Target, D-hexose-6-phosphate mutarotase from Undibacterium: MMNNNKKTNTDWIALHTKNHARCNIRVQGAHIASWSPAGRDEQLFMSRLASPDQRQPLRGGIPVIFPQFADLGPLPKHGFARTAIWRLEDVQQNDDAASATLVLTDTPESMQLWPHSFTATIRITLTDHALQVDWQVRNEGVQTMSFQAALHTYFRVAEGQFATILGLANSPSYDKLTQANAAASGMDQLIVKNAIDSIYAQTPDHLILQTGLGELQIDKHGFPDTVVWTPWDEGARQIADLADDEGRAFICVEAACVNVPITLSPQQNWNGSMKLGCSEE

Starting design, a 66-residue minibinder: MTRRRRREFDLEGVPVTVEVIDIGGAIIVYAESDAPQVFQIPVERYPDDGDDDDDFTVTITVRFAN

Modelled complex:
């Protein structure tokens, strides 16, 4: 009803703040494609080979992963949320912030793949120095549901720099490249100098990322896991929608709930959030 | 490889700058003003002269979200 009288279809939503922070969201996937804090350069990577075809998810930005992570289940890789068209439900702005709220519900198509009735709501809030994603999933059905969720953020890494992640010293991991579990490293810094594809378990809610483009703080809730991925040189050559020279241009640091799937009884909610913040000068 | 095109115009009495960034396989569109804002940006693609799918005319519309 609100939808039948909604004034416009849209492909993109642009958020902008007084001091020129900016963020672009594609309604397909509720997919943040870009984020520049006030006074700072673009922080998110987007491949120059990312397809304009709306049937494919963008290779970059912040894909929304739901209800399946990777191939850890019977659905297509990473589930259906990142290719679905989300509906813009609400917008807010004031002197300090701009926000958009997007909603995805089950469809006949999603019911064929994953027979659960749900409401997924994502609110994206931009301030001068932060980008926040608040995500809720409600079980609208009469059966218990279980799912995985992740915000698959592609952070740009400055040319000639190595990404460094602080906060994972006490977290064990599963290394997908070696197919082996690894004990917690005990090292304060994870400096990424090779391909990595690891799921860190029970990670702190606060992480620090250094990319050569300024330091970023990652604050998350409802996401106990952190996925760290970049393909490096050889891996990039194997990925059709990455240019061959883009394997060092980004690091994925994903706020994730994968190791223990989220379980909701009817009418229960799950809430997850991720805030990306930068230091002022 | 990245091409940027930037224009200013008056949108309902508000000065707005629109920037279009062509990043090769995708086009990202920004809209900015002097105050916090939310914009809706539909993008329509039309095949050019019908030779193949690679030649497009792109129409970009910018409007306030509410």
């Amino acid at each position: 009803m609100m939808n039948n009288n909604k004034k416009t279809n849209t492909d993109w939503i642009a958020l902008h703040t007084k001091n020129h922070a900016r963020c672009n969201i594609r309604v397909q996937g509720a997919h943040i494609a870009s984020w520049s804090p006030a006074g700072r350069d673009e922080q998110l990577f987007m491949s120059r080979l990312a397809s304009p075809d709306q049937r494919q998810p963008l290779r970059g930005g912040i894909p929304v992963i739901f209800p399946q992570f990777a191939d850890l289940g019977p659905l297509p890789k990473h589930g259906f949320a990142r290719t679905a068209i989300w509906r813009l439900e609400d917008v807010q702005q004031n002197d300090d912030a701009a926000s958009a709220t997007l909603v995805l519900t089950d469809t006949p198509e999603s019911m064929q793949l994953w027979p659960h009735s749900f409401t997924a709501t994502i609110r994206i809030t931009l301030t001068d120095h932060a980008l926040q994603v608040d995500w809720q999933v409600r079980n609208e059905g009469v059966q218990t549901m279980s799912f995985q969720a992740a915000l698959h953020t592609y952070f740009r890494v400055a040319e000639g720099q190595f990404a460094t992640i602080l906060g994972l010293a006490n977290s064990p991991s599963y290394d997908k490249l070696t197919q082996a579990n690894a004990a917690a490293s005990g090292m304060d810094q994870l400096i990424v100098k090779n391909a990595i594809d690891s799921i860190y378990a029970q990670t702190p809610d606060h992480l620090i990322l250094q990319t050569g483009l300024g330091e970023l703080q990652i604050d998350k809730h409802g996401f106990p896991d952190t996925v760290v991925w970049t393909p490096w040189d050889e891996g990039a050559r194997q990925i059709a929608d990455l240019a061959d020279d883009e394997g060092r241009a980004f690091i994925c640091v994903e706020a994730a709930c994968v190791n223990v799937p989220i379980t909701l009884s009817p009418q229960q909610n799950w809430n997850g959030s991720m805030k990306l913040g930068c230091s002022e000068e | 490889m990245t091409r940027r095109r930037r224009r200013e115009f008056d949108l309902e009495g508000v000065p707005v700058t629109v920037e279009v960034i062509d990043i090769g396989g995708a086009i990202i569109v920004y809209a900015e003003s002097d105050a916090p804002q939310v914009f809706q940006i539909p993008v329509e693609r039309y095949p050019d002269d019908g030779d193949d799918d690679d030649d497009f005319t792109v129409t970009i519309t910018v409007r306030f979200a509410n």

The site lay along the target's N-terminal stretch from Lys6 to Lys18, mostly strand, and took in neighboring strands and the loop around Met46 to Leu58. All structures and binding outcomes here came from computation, and none was measured. The starting design had no reliably predicted placement on the target.

## Round 1: position 46

Swapping the binder's loop residue Tyr46 to Asp was computed to be favorable. The binder now took a defined position, with Asp46 forming a salt bridge to target Lys7. A carboxylate complements lysine's charge as tyrosine cannot, which may have helped settle the pose. This became the running best.

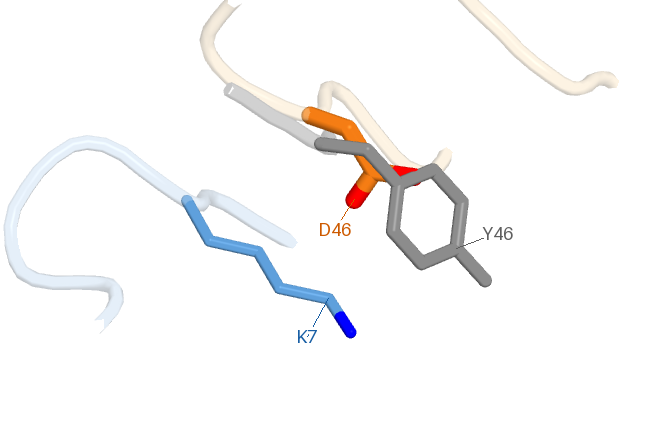
Tyr46 to Asp near target Lys7, with the old binder laid onto the new pose; the old side chain is gray, the new one orange and target residues blue. Dashes in these pictures mark polar contacts in a single prediction; the description keeps to bonds found in a majority of the models.

## Round 2: positions 23 and 32

With Ile23 to Pro and Glu32 to Asp, the modelled interaction got much weaker and the pose became uncertain. Loop residue Ile23 had rested against target Arg48, Leu49 and Ala50, while Glu32, in strand 3, only grazed target His16 and Arg22. Proline restricts the backbone and aspartate shortens the side chain; either could have been responsible.

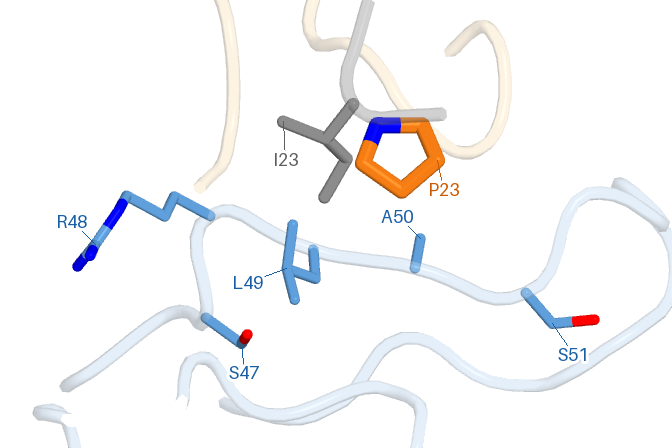
Ile23 to Pro, overlaid on the earlier pose beside target Ser47 to Ser51.

## Round 3: positions 30 and 39

Tyr30 to Arg with Phe39 to Gln was computed to be strongly unfavorable, leaving no dependable placement. Tyr30 had packed against target Asn24 and Ser34. Phe39, in strand 4, had paired its backbone with target Ala14 and packed against that residue and His16. Replacing both rings with flexible polar chains plausibly cost that packing.

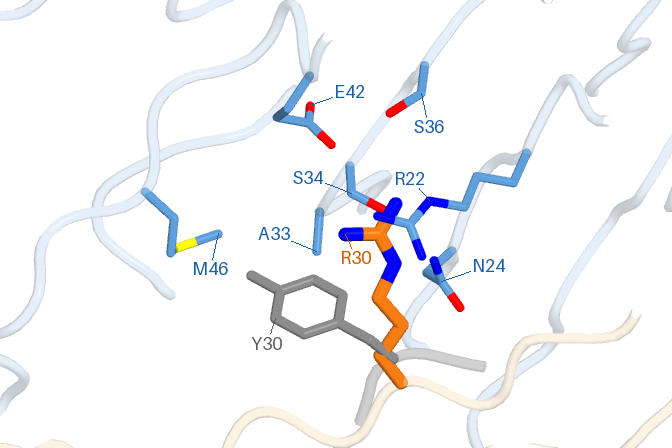
Tyr30 to Arg, overlaid on the earlier pose near target Arg22, Asn24, Ser34 and Met46.

## Round 4: positions 33 and 39

The modelled interaction weakened sharply with Ser33 to Gly and Phe39 to Met, and no clear pose remained. Loop residue Ser33 had lain against target His16 and made a backbone hydrogen bond to it, so both swaps altered partners of that histidine. Glycine may have loosened the loop, or methionine may have substituted poorly for a flat ring.

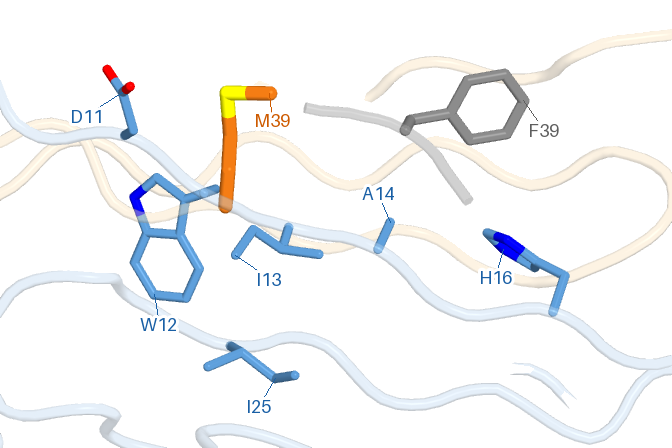
Phe39 to Met, overlaid on the earlier pose near target Trp12, Ala14 and His16.

## Round 5: positions 40 and 41

Gln40 to Leu and Ile41 to Val, both in strand 4, were together computed to be very unfavorable. The binder lost its defined position. Gln40 had hydrogen-bonded to target Asp11 and touched Leu88; Ile41 had met target Trp12 through both backbone pairing and packing. Leucine lacks glutamine's amide and valine offers less surface than isoleucine, but their effects were not separated.

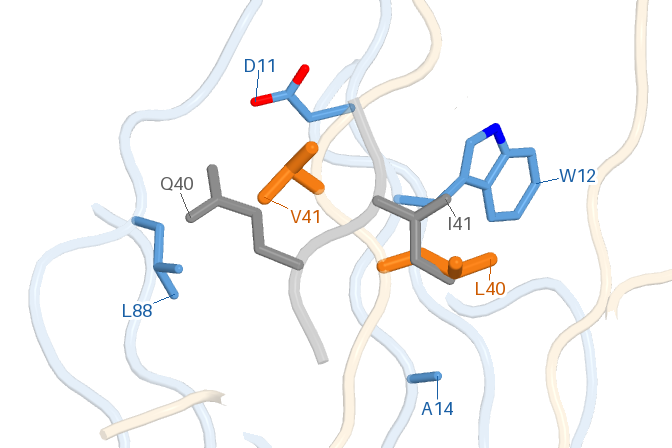
Ile41 to Val and Gln40 to Leu, overlaid on the earlier pose with target Asp11, Trp12, Ala14 and Leu88.

## Round 6: positions 24 and 41

Under Gly24 to Ile and Ile41 to Thr, the modelled interaction became far weaker, with no trustworthy pose. Gly24 had only brushed target Ala50, Ser51 and Pro52. A branched side chain might have strained that binder loop, while threonine would give target Trp12 a smaller, more polar partner.

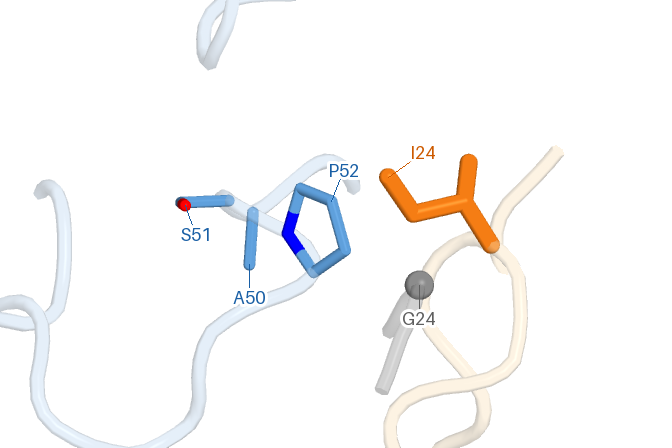
Gly24 to Ile, overlaid on the earlier pose beside target Ala50, Ser51 and Pro52.

## Round 7: positions 27 and 30

Ile27 to Leu and Tyr30 to Phe, both in strand 3, made the modelled interaction stronger. Leu27 still only grazed target Trp12, and now Gln54 too. Phe30, lacking the hydroxyl, kept target Ser34 but left Asn24. Binder Glu32 gained a salt bridge to target Arg22, perhaps outweighing lost packing on target Leu49 and Met46. Both swaps joined the running best.

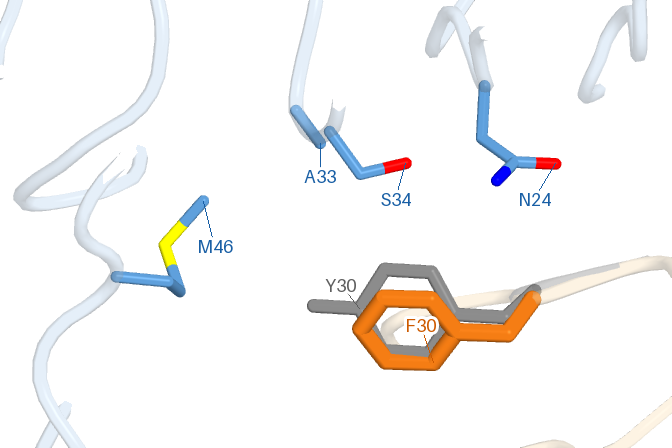
Tyr30 to Phe with target Asn24, Ala33, Ser34 and Met46.

## Round 8: position 28

Ile28 to Phe, in strand 3, was computed to be highly unfavorable. Isoleucine had packed against target Trp12 and Leu58; the ring kept Leu58 but traded Trp12 for Met46. Binder Ile23 also left target Ala50, though binder Asn66 reached target Val91. The larger, rigid side chain probably fitted poorly and shifted the surrounding interface.

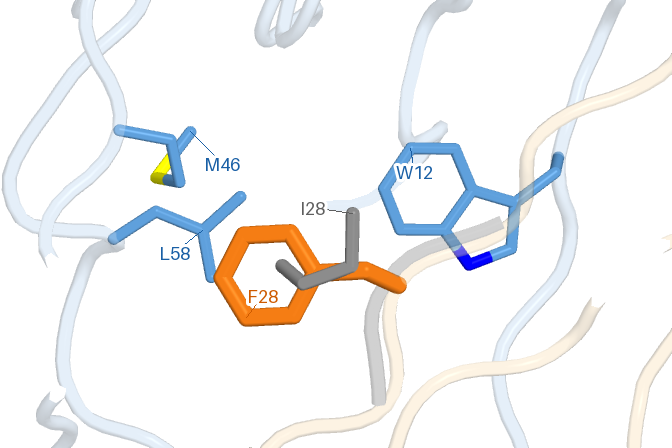
Ile28 to Phe among target Trp12, Met46 and Leu58.

## Round 9: positions 24 and 29

Combining Gly24 to Leu with Val29 to Phe left the modelled interaction much weaker and the placement unresolved. Gly24 had sat lightly against the target's Ala50 loop, and Val29, in strand 3, against target Trp12. Both swaps added bulk, so crowding at either spot was possible.

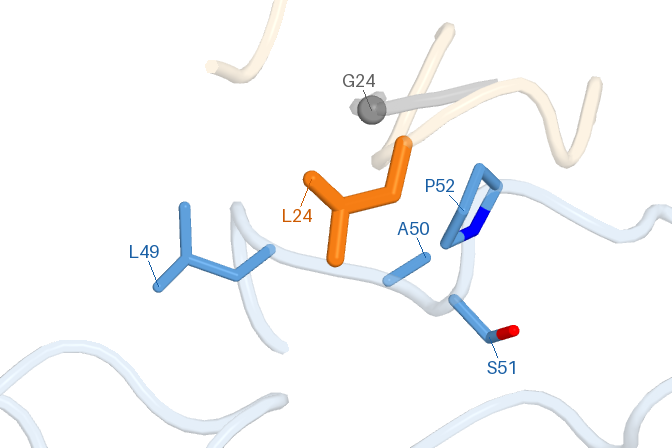
Gly24 to Leu, overlaid on the earlier pose beside target Leu49 to Pro52.

## Round 10: positions 36 and 66

The loop swaps Pro36 to Gln and Asn66 to Gln were computed to be markedly unfavorable, and gave no reliable pose. Pro36 had packed against target Thr17 and Lys18, whereas Asn66 hardly reached target Val91. Losing proline's rigidity just before strand 4 seemed the likelier cause, though it was not tested alone.

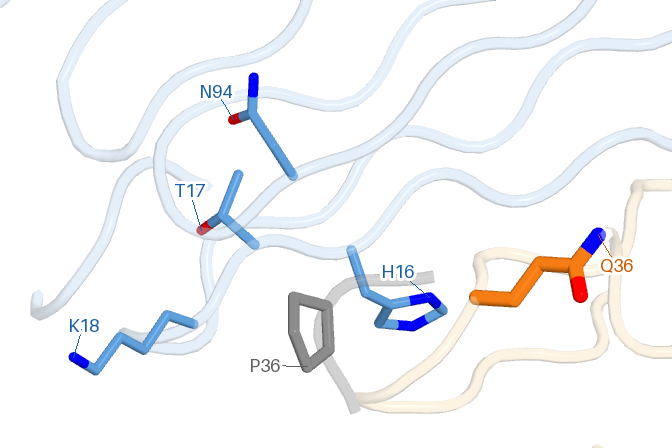
Pro36 to Gln, overlaid on the earlier pose near target His16, Thr17, Lys18 and Asn94.

## Round 11: positions 30 and 43

Phe30 to Tyr with Val43 to Ser greatly weakened the modelled interaction, and the pose was lost. Phe30 had rested on target Ser34, and Val43 had paired its backbone with target Thr10. Since tyrosine had supported a pose earlier, suspicion fell more on serine, which favors strands less than valine does.

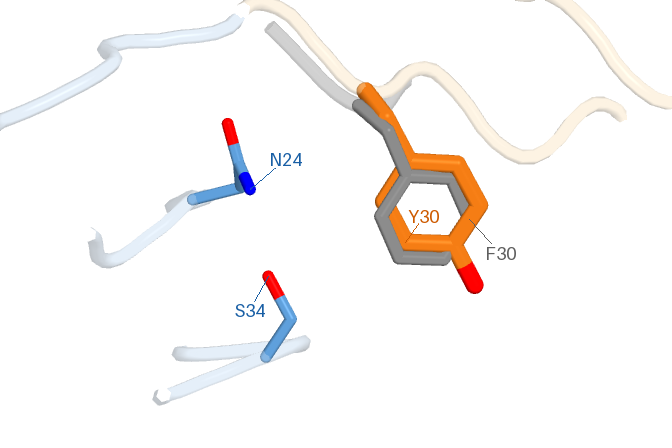
Phe30 to Tyr, overlaid on the earlier pose with target Asn24 and Ser34.

## Round 12: positions 42 and 45

Pro42 to Thr and Arg45 to Tyr, in strand 4, were computed to be favorable. Both old residues had made only glancing contact. Thr42 packed against target Asn9 and hydrogen-bonded to Asp11. Tyr45 paired its backbone with target Thr8, packed against Thr8, Thr10 and Gln54, and hydrogen-bonded to Gln54. Binder Ile23 also gained a backbone bond with target Ala50, while binder Leu27 and Ile28 reached target Thr10 and Met46, respectively. Replacing proline and adding a flat ring probably let the strands pair further. Both entered the running best.

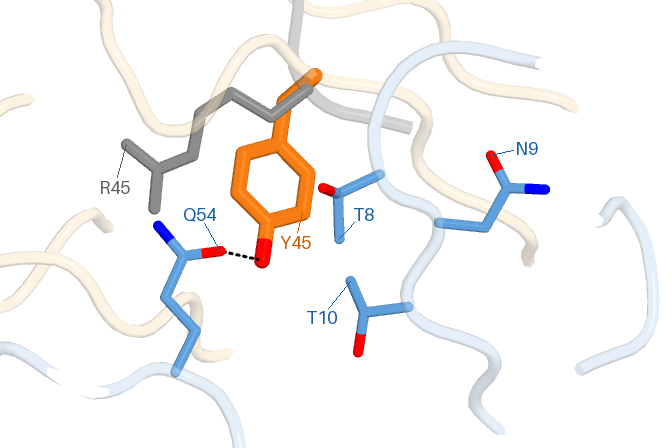
Arg45 to Tyr with target Thr8, Asn9, Thr10 and Gln54.

## Round 13: positions 26 and 40

The modelled interaction grew stronger with Ala26 to Pro and Gln40 to Leu. In the loop, Pro26 packed against target Ala50 and Leu58, which alanine had only skimmed. Leu40 kept target Leu88 and added Ile13. This nonpolar packing apparently outweighed the hydrogen bonds that binder Gly25 and Tyr45 lost with target Gln54. Leucine's acceptance here also pointed toward Val41 as the trouble in round 5. The pair was carried into the running best.

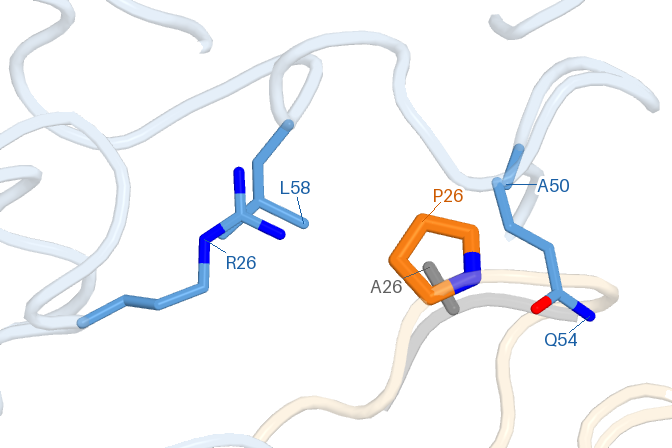
Ala26 to Pro with target Arg26, Ala50, Gln54 and Leu58.

## Round 14: positions 28 and 37

Pairing Ile28 to Phe with Gln37 to Arg was computed to be strongly unfavorable. Loop residue 37 kept its backbone bond with target His16. Phe28 retained target Trp12 and Met46 and added Ala33, but binder Leu27, Thr42 and Tyr45 lost packing on target Thr10, Asn9 and Thr8, respectively. New contacts with target Ala14 and Lys7 apparently did not compensate.

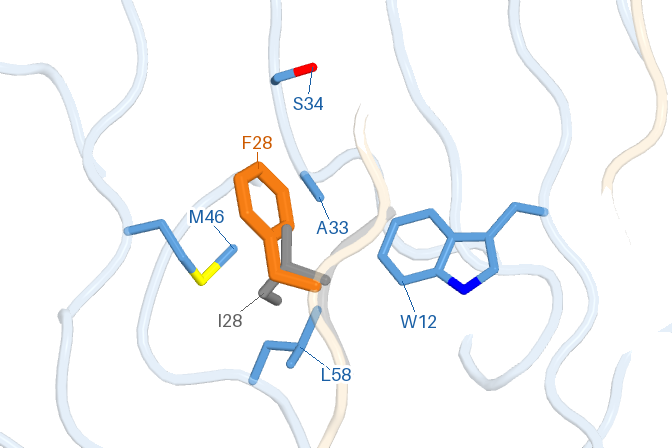
Ile28 to Phe among target Trp12, Ala33, Ser34, Met46 and Leu58.

## Round 15: positions 28 and 41

When Ile28 to Phe came with Ile41 to Val, the modelled interaction was far weaker. Both positions stopped packing against target Trp12, although Val41 kept the backbone pairing. Phe28 lay against target Ala33, Ser34 and Met46. The binder's Ile23 loop moved from target Ala50 toward Met46, suggesting a displaced interface.

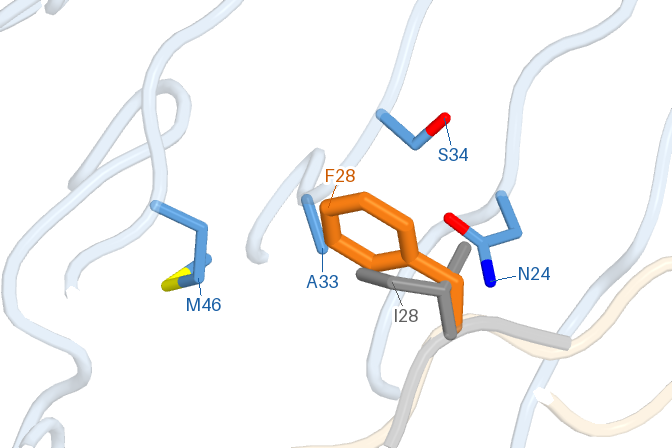
Ile28 to Phe near target Asn24, Ala33, Ser34 and Met46, with the old binder laid onto the new pose.

## Round 16: positions 28 and 54

Ile28 to Phe alongside Asp54 to Pro was computed to be very unfavorable. The binder's loop position 54 had no lasting target contact in either form. Phe28 added target Ala33, and there were gains at target Gln54 and Ala14, but binder Leu27, Leu40 and Ile41 lost packing on target Thr10, Ile13 and Trp12, respectively. The ring again seemed to disturb neighboring contacts.

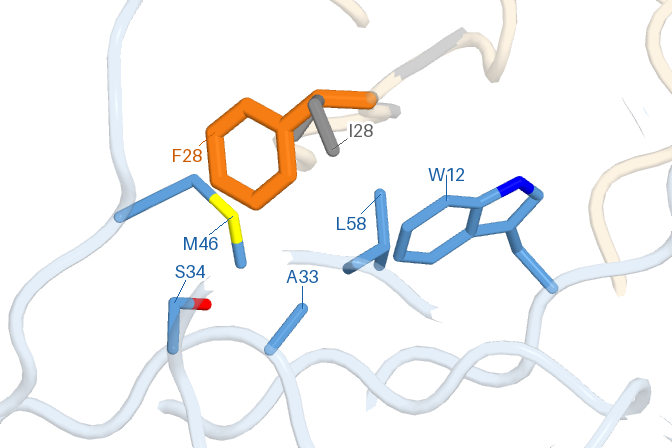
Ile28 to Phe with target Trp12, Ala33, Ser34, Met46 and Leu58.

## The resulting design

The best design overall came from round 13: MTRRRRREFDLEGVPVTVEVIDIGGPLIVFAESDAPQVFLITVEYDPDDGDDDDDFTVTITVRFAN

It carried Pro26, Leu27, Phe30, Leu40, Thr42, Tyr45 and Asp46. Its modelled interaction was far stronger than the start's, and its interface was confidently predicted. The earlier salt bridges from binder Asp46 and Glu32 were no longer among its steady contacts.

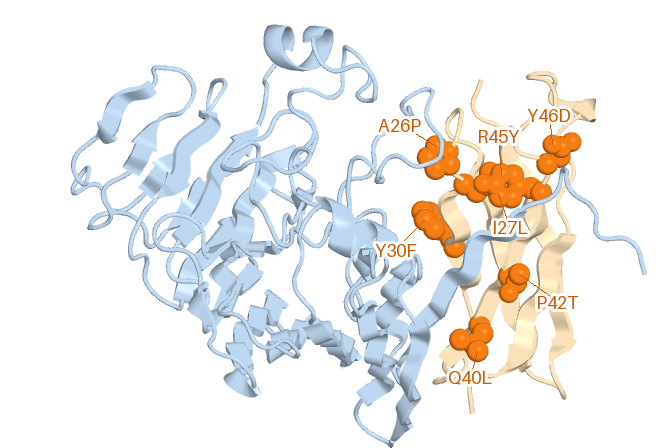
The final complex, target pale blue and binder pale orange, with side chains that differ from the start as orange spheres.

## What the target wants

The predictions favored a binder that extended the target's sheet. Binder Gln37, Phe39, Ile41, Val43 and Tyr45 paired backbones with target His16, Ala14, Trp12, Thr10 and Thr8, respectively. The preferred side chains along this edge were aromatic at 39 and 45, nonpolar at 40 against target Ile13 and Leu88, and small and polar at 42 beside target Asp11. An acid at 46 helped establish the pose.

Target Trp12 was best served by branched aliphatic residues, the binder's Ile28, Val29 and Ile41, with binder Phe30 nearby on target Ser34. Binder Ile23 and Pro26 covered the target's Ala50 loop, while binder Ser33 and Pro36 met target His16 to Lys18.

The clearest thing to avoid was phenylalanine at 28, computed to be unfavorable alone and in every combination tried. With less certainty, because these swaps came in pairs, the predictions also argued against shrinking Ile41, enlarging Gly24 or Val29, removing the ring at 39, and replacing Pro36 or Val43.